Engineer: The target is the UPF0102 protein Mahau_1065, from Bacillota.

Target sequence: MSSGRSLGNAGENMAAAYLLEHGYKISERNYRCPIGEMDIVAFDGEELVFVEVKTRTSLRYGYPYQAVDYRKQQRYYRISAFYRASHPQYADLNCRFDVIEVYLPNNDTQNINHIKNAFEVGDNRYY

Starting minibinder: NKEKRRRRYRLILEALEDYLEELDEEEEEEDDEDDLESLEELKKLARRIISKIKKVLKNFKDGEDFDEDEKKIEKSISKDIVELMELLERRRR

Co-folded model of the target and the binder:
């Protein structure tokens, strides 16, 4: 039986594999800055995608996705600003914020829920 | 394009100012000399980044294109942010 950290790592590995299967390129995993962390930073073509991975040990249907609250949205915007400032070559790409829910134990990839644009505050080119 | 960059710098500025407040609170409760030194390194670097960002934001408000000195400051900001993240990674343990 995996520890909580091992379950989180498994969920992130599955999310990364899912993204690769769907044509994404992974830029970074476990990106950290002063005010928080982002599990995966990826490219969907020319779009920069910041991904939060939620690993669940659901015994049934996954719990319905809950909207990211305003305070957490603001933190994600700040994290993306740090990433783009430290990666000037990507600074002008459009970006979005996704959530990937992974349900463990998982015997196939059907237990992944990819929520694109989990929150939007106006035009994402704004950031 | 300038407007996007200005807004990103403002987000970073606000985040670093909040971060300094958090470090001040952490410092008040810390007695370990090594941990206090680590906190001071983080604060110095954050203040340095803030100072450089304020210079960049002043030029955006004036409506002037970045001159060669300001372009150097933007490169310096990028390097300082990378250094801050490396320091954060080493100190979080």
């Amino acid at each position: 039986m995996s520890s909580g950290r091992s379950l989180g790592n498994a969920g992130e590995n599955m999310a990364a594999a899912y993204l690769l299967e769907h044509g994404y390129k992974i830029s970074e995993r476990n990106y950290r800055c002063p005010i928080g962390e982002m599990d995966i930073v990826a490219f969907d073509g020319e779009e920069l995608v910041f991904v939060e991975v939620k690993t669940r040990t659901s015994l049934r249907y996954g719990y319905p996705y809950q909207a990211v609250d305003y305070r957490k949205q603001q933190r994600y915007y700040r994290i993306s600003a740090f990433y783009r400032a430290s990666h000037p070559q990507y600074a002008d790409l459009n970006c979005r914020f996704d959530v990937i829910e992974v349900y463990l134990p998982n015997n196939d990839t059907q237990n992944i829920n990819h929520i694109k644009n989990a929150f939007e505050v106006g035009d994402n080119r704004y950031y | 394009n300038k407007e996007k960059r200005r807004r990103r710098y403002r987000l970073i500025l606000e985040a670093l100012e909040d971060y300094l407040e958090e470090l001040d609170e952490e410092e008040e409760e810390e007695d370990d000399e090594d941990d206090l030194e680590s906190l001071e390194e983080l604060k110095k670097l954050a203040r340095r980044i803030i100072s450089k960002i304020k210079k960049v934001l002043k030029n955006f408000k004036d409506g002037e294109d970045f001159d060669e000195d300001e372009k150097k400051i933007e490169k310096s900001i990028s390097k300082d942010i990378v250094e801050l993240m490396e320091l954060l990674e080493r100190r979080r343990r």

Analyst: Every structure and outcome here is a computed prediction, untested by experiment.

Engineer: In the binder's first helix, L16 rests against target F82 and Y19 against target P34. Is the binder predicted to be weaker or stronger with L16E+Y19S?

Analyst: Far weaker in the prediction, so the starting design remains the baseline. The mutant has no reliable placement on the target. A charge and a small polar group are probably poor partners for those nonpolar rings.

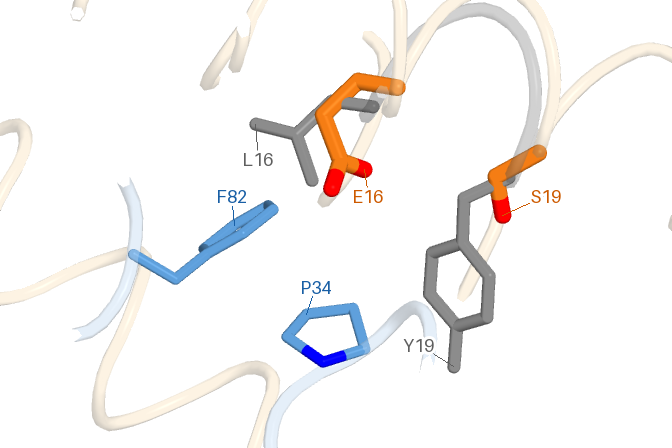
L16E+Y19S near target P34 and F82, with old side chains gray, new ones orange and target residues blue. Only one of the repeated predictions is pictured each time, with dashes for its possible hydrogen bonds; some don't hold up in repeat predictions, and the text doesn't count them.

Engineer: In the third helix, S78 hydrogen-bonds to the backbone of target A85, and E89 grazes target R32. If S78M+E89K went in, would the modelled complex be more or less stable?

Analyst: About equally stable as modelled, so the baseline stays. Methionine trades the hydrogen bond for contact with target P88, perhaps an even exchange. K89 finds no lasting partner.

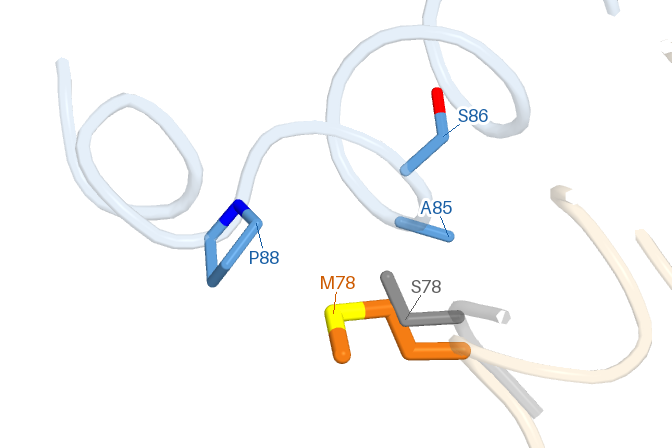
S78M beside target A85, S86 and P88.

Engineer: Binder R8 lies against target A81, R84 and A91, hydrogen-bonding to the A91 backbone. N1 brushes target D92, and R92 lies against target R32. Would ordering N1A+R8E+R92K give me a better binder?

Analyst: No, a worse one is predicted. E8 forms a salt bridge with target R84 but gives up arginine's packing and hydrogen bond. K92 keeps the old contact, and A1 has none. Arginine's reach may matter more than matching charges, though R8E isn't tested alone.

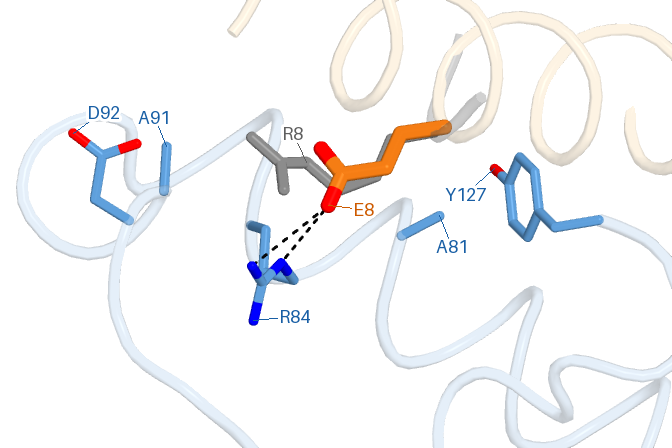
R8E among target A81, R84, A91, D92 and Y127.

Engineer: Binder A15 nestles among target I35, R78 and F82, and S78 still bonds to the backbone of target A85. Does A15I+S78K make the binder stickier?

Analyst: No, it's expected to be less sticky. I15 meets the same neighbours as alanine, while K78 swaps the hydrogen bond for contact with target S86 and P88. Crowding at 15 is plausible, but either replacement could be responsible.

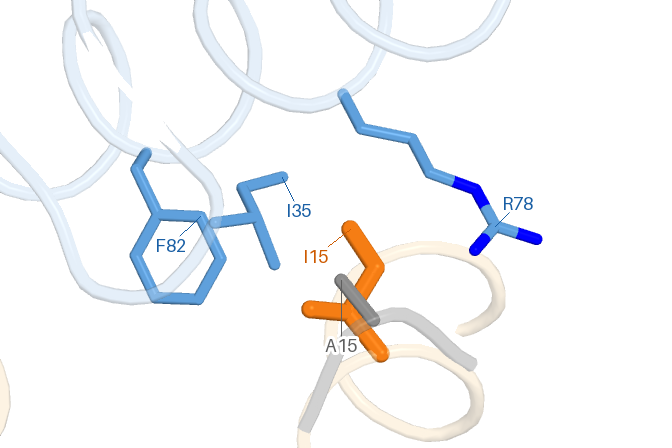
A15I facing target I35, R78 and F82.

Engineer: Binder R7 leans on target Y126. Weaker or stronger with R7I?

Analyst: Neither, by prediction. Isoleucine touches target Y126 and also Y127 without benefit, which suggests the charge here is dispensable.

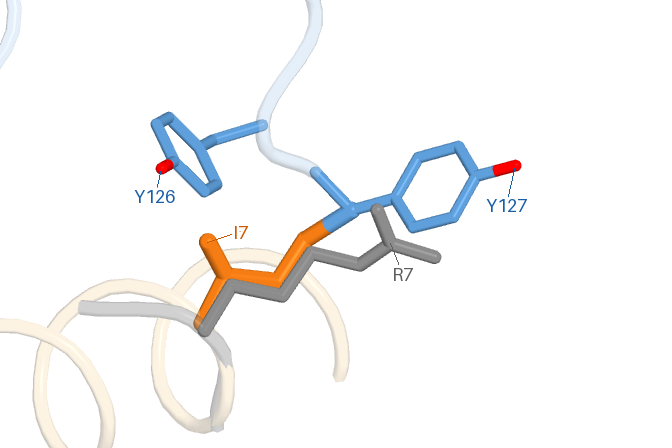
R7I next to target Y126 and Y127.

Engineer: Binder L11 contacts target Y77, R78 and A81, while E89 skims target R32. Would L11S+E89K make the complex more or less stable?

Analyst: Its computed stability is about the same. S11 retains only target Y77, and K89 still just skims R32. The contacts don't explain why losing that packing costs so little.

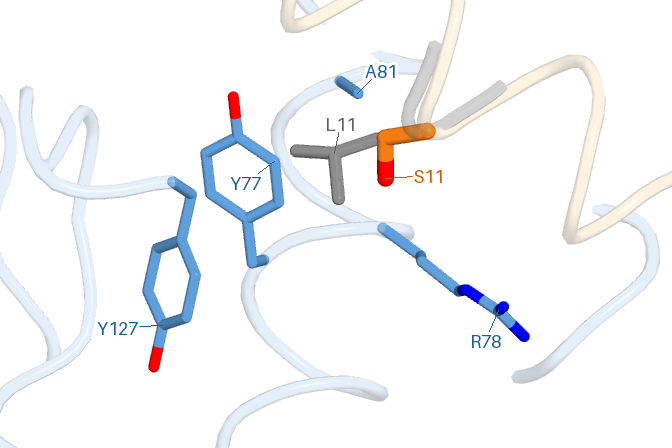
L11S with target Y77, R78, A81 and Y127.

Engineer: Binder L84 sits against target P34. Would L84V be a better binder to order?

Analyst: No, the prediction is for an equivalent one, so the baseline is unchanged. Valine still reaches P34, and binder L16 now touches it too. A smaller nonpolar side chain seems sufficient.

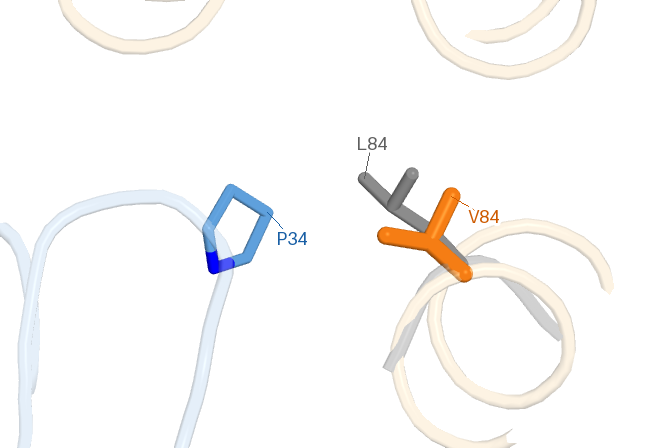
L84V against target P34.

Engineer: Back to binder A15, among target I35, R78 and F82, and L16, on that same F82. Is A15V+L16T stickier?

Analyst: No, less sticky in the model. V15 keeps alanine's neighbours, but T16 hardly reaches target F82, and binder I12 and M85 lose contact with it. Uncovering that ring probably hurts, whether the cause is a bulkier 15 or a shorter, more polar 16.

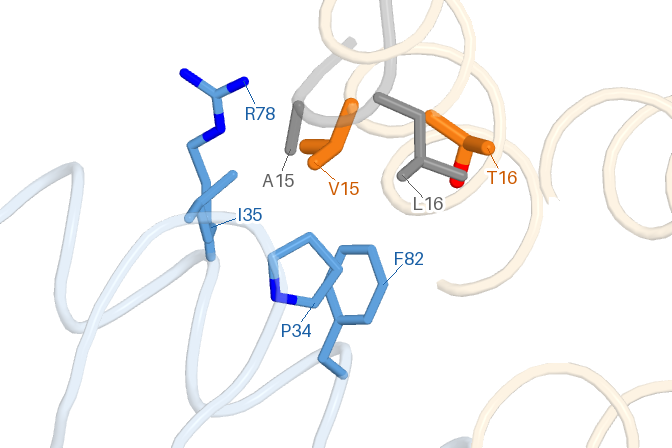
A15V+L16T near target P34, I35, R78 and F82.

Engineer: Binder R5 only brushes target D92, I12 lies on target A81 and F82, and S78 has its bond to the target A85 backbone. Weaker or stronger with R5H+I12V+S78A?

Analyst: Predicted stronger, and this mutant becomes the baseline. H5 hydrogen-bonds to target D92, and V12 keeps isoleucine's partners. A78 settles against target S86 and P88, while binder I81 gains contact with target A85 and S86. The third helix may sit more snugly, though the replacements share the credit.

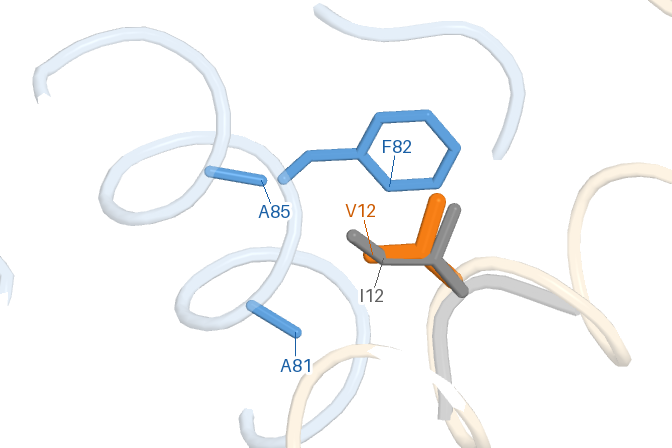
I12V beside target A81, F82 and A85.

Engineer: Binder V12 now covers target A81 and F82, with L16 on F82 and Y19 on target P34. What would V12Y+L16F+Y19L do to the complex's stability?

Analyst: It's predicted to be much less stable, with no dependable binding arrangement. The larger rings at 12 and 16 may not fit around target F82, and losing the ring at 19 could contribute.

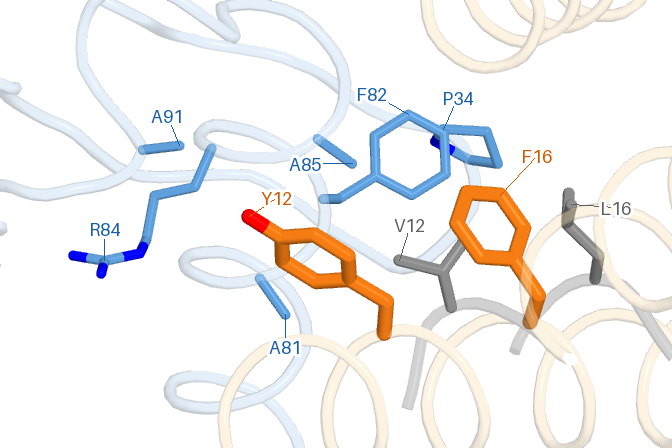
V12Y+L16F with target P34, A81, F82, R84, A85 and A91.

Engineer: Binder K4 grazes target N94, and A15 still faces target I35, R78 and F82. Would ordering K4M+A15S give me a better binder?

Analyst: Yes, a better one by prediction, and it's the new baseline. S15 keeps contact with target I35 and F82 and hydrogen-bonds to target R78. M4 has no stable contact, so a hydroxyl added with little bulk is the likelier explanation, though it isn't isolated.

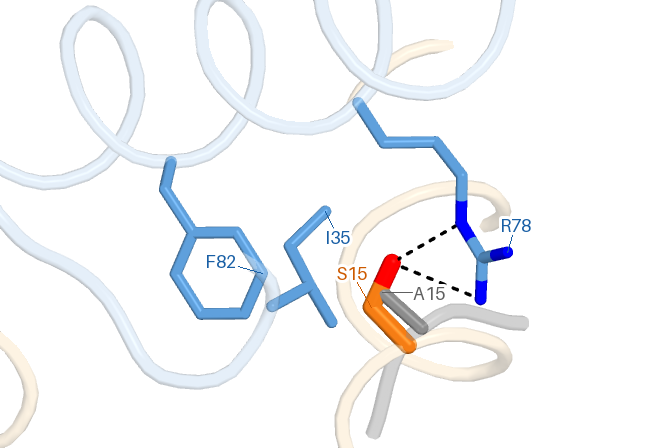
A15S with target I35, R78 and F82.

Engineer: Binder H5 hydrogen-bonds to target D92, and S15 to target R78. Does H5D+S15Y make it stickier?

Analyst: No, it's predicted to be far less sticky, and no convincing complex emerges. Tyrosine is probably too large for the space at 15, and aspartate could repel target D92.

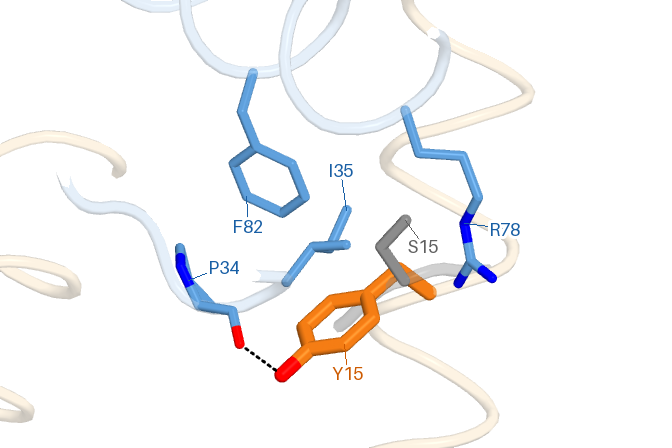
S15Y near target P34, I35, R78 and F82.

Engineer: Binder Y19 lies on target P34. Weaker or stronger with Y19F alone?

Analyst: Neither, as computed, so tyrosine stays. Phenylalanine covers the proline too, suggesting that the hydroxyl adds little.

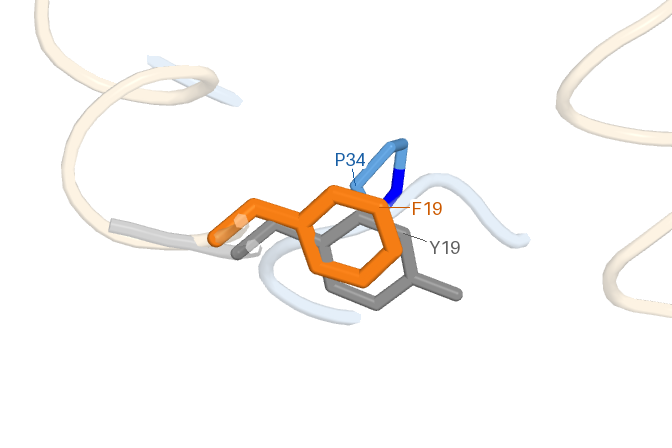
Y19F against target P34.

Engineer: Binder V12 touches target A81 and F82. If V12I restored the original residue, would the complex be more or less stable?

Analyst: About equally stable in the prediction, so valine stays. Isoleucine makes the same contacts. The earlier gain from R5H+I12V+S78A therefore probably owes more to position 5 or 78.

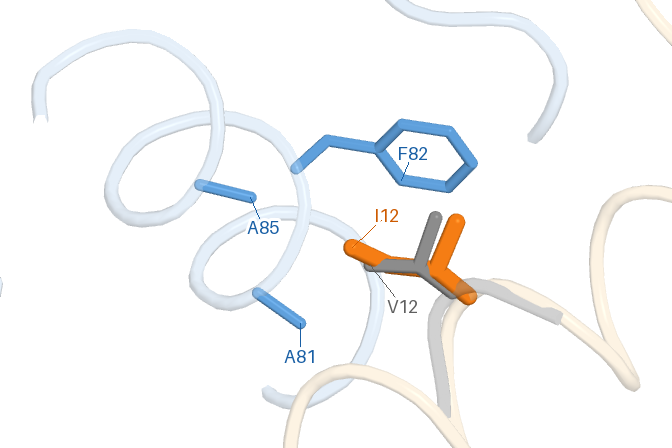
V12I beside target A81, F82 and A85.

Engineer: Binder A78 is tucked against target S86 and P88. Would A78M be a better binder to order?

Analyst: No, it's expected to be worse. Methionine meets the same residues, so its length may simply hold the helix away. It roughly matches serine in the earlier paired mutant, but alanine seems to suit this spot better.

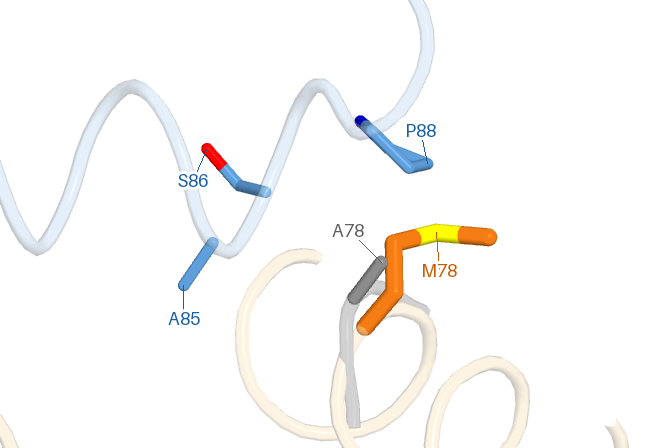
A78M beside target A85, S86 and P88.

Engineer: Target R78 is brushed by binder E14, hydrogen-bonded to S15 and salt-bridged to D18. S15 also touches target I35 and F82. Is E14S+S15Q+D18N stickier?

Analyst: No, less sticky as modelled. S14 and N18 make no lasting contact, and Q15 presses against target I35, R78 and F82 without the hydrogen bond. Leaving that arginine without polar partners is a likely cost, as is the bulk at 15.

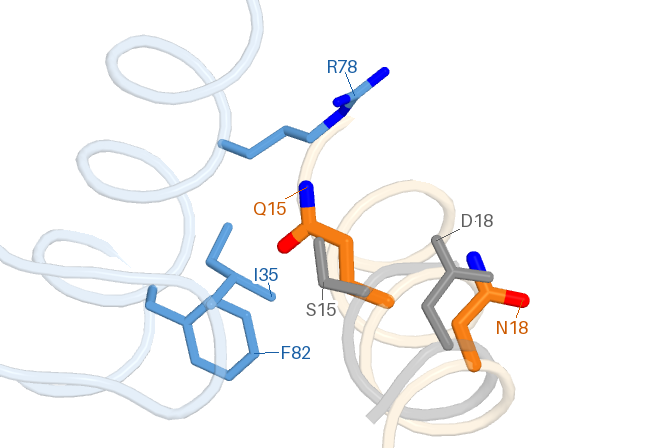
S15Q+D18N near target I35, R78 and F82.

Engineer: In this baseline, binder R7 has no consistent contact, and M85 lies against target C33, P34 and F82. Weaker or stronger with R7N+M85F?

Analyst: Predicted weaker. N7 just grazes target Y127, while F85 keeps methionine's partners and adds target Y31. The rigid ring may fit awkwardly despite touching more, though R7N could share the blame.

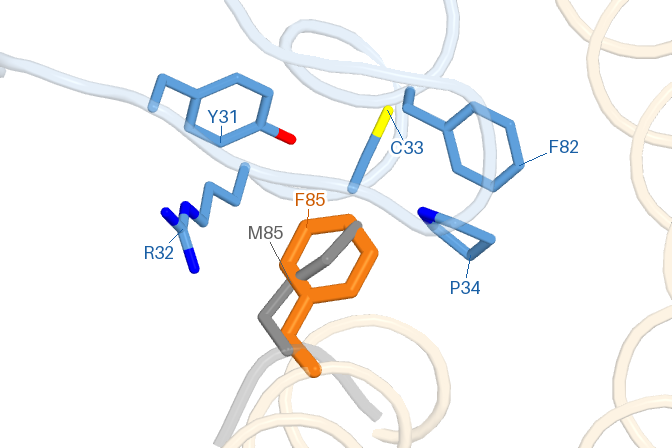
M85F among target Y31, R32, C33, P34 and F82.

Engineer: Take binder M85 again, on target C33, P34 and F82. If M85N went in alone, would the complex be more or less stable?

Analyst: More stable by prediction, making it the baseline. Asparagine hydrogen-bonds to target Y31 and the backbone of target R32 while still touching C33. It gives up P34 and F82, and binder D18 loses its salt bridge to target R78. A compact amide apparently suits this edge of the target's strand better than nonpolar bulk.

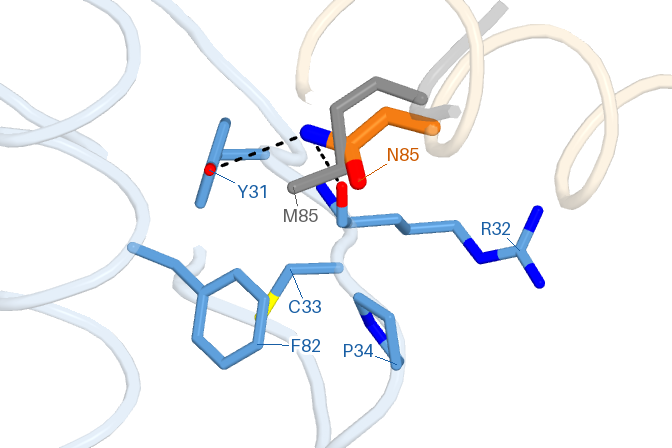
M85N among target Y31, R32, C33, P34 and F82.

Engineer: Which design comes out best overall?

Analyst: That one, carrying K4M+R5H+I12V+A15S+S78A+M85N. It's predicted to bind far better than the start, with a confidently modelled interface.

Final sequence: NKEMHRRRYRLVLESLEDYLEELDEEEEEEDDEDDLESLEELKKLARRIISKIKKVLKNFKDGEDFDEDEKKIEKSIAKDIVELNELLERRRR

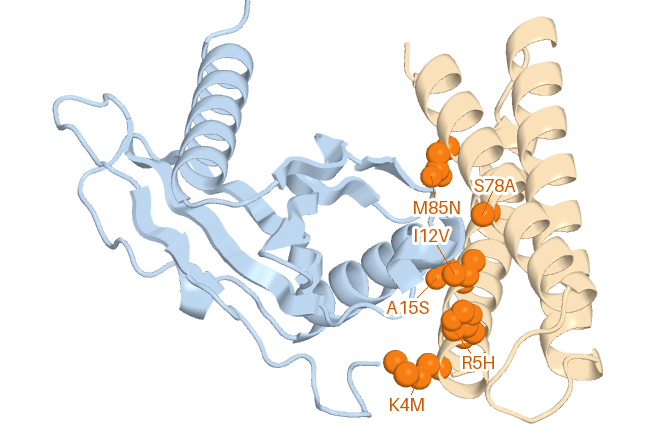
The final complex, with the target pale blue, the binder pale orange and side chains that differ from the start as orange spheres.

Engineer: What does this target want from a binder?

Analyst: The predictions favor nonpolar cover for target A81, F82 and P34, with well-placed polar groups around it. In the binder, that means valine or isoleucine at 12, leucine at 16, an aromatic ring at 19 and leucine or valine at 84, with L88 also on target C33 and P34.

They favor small residues at 15 and 78: serine bonding to target R78, and alanine against target S86 and P88. Asparagine at 85, bonding to target Y31 and the R32 backbone, is the clearest single gain. The best model also has binder H5 bonding to target D92, R8 to the target A91 backbone, and E14 pairing with target R78. Binder positions 7, 11 and 89 look more forgiving.

The things to avoid are bulk at 15 or 78, polar residues at 16, large rings at 12 and 16 together, acids at 5 or 8, and stripping target R78 of its polar partners. Most of those warnings come from combined replacements, so the individual culprits remain uncertain.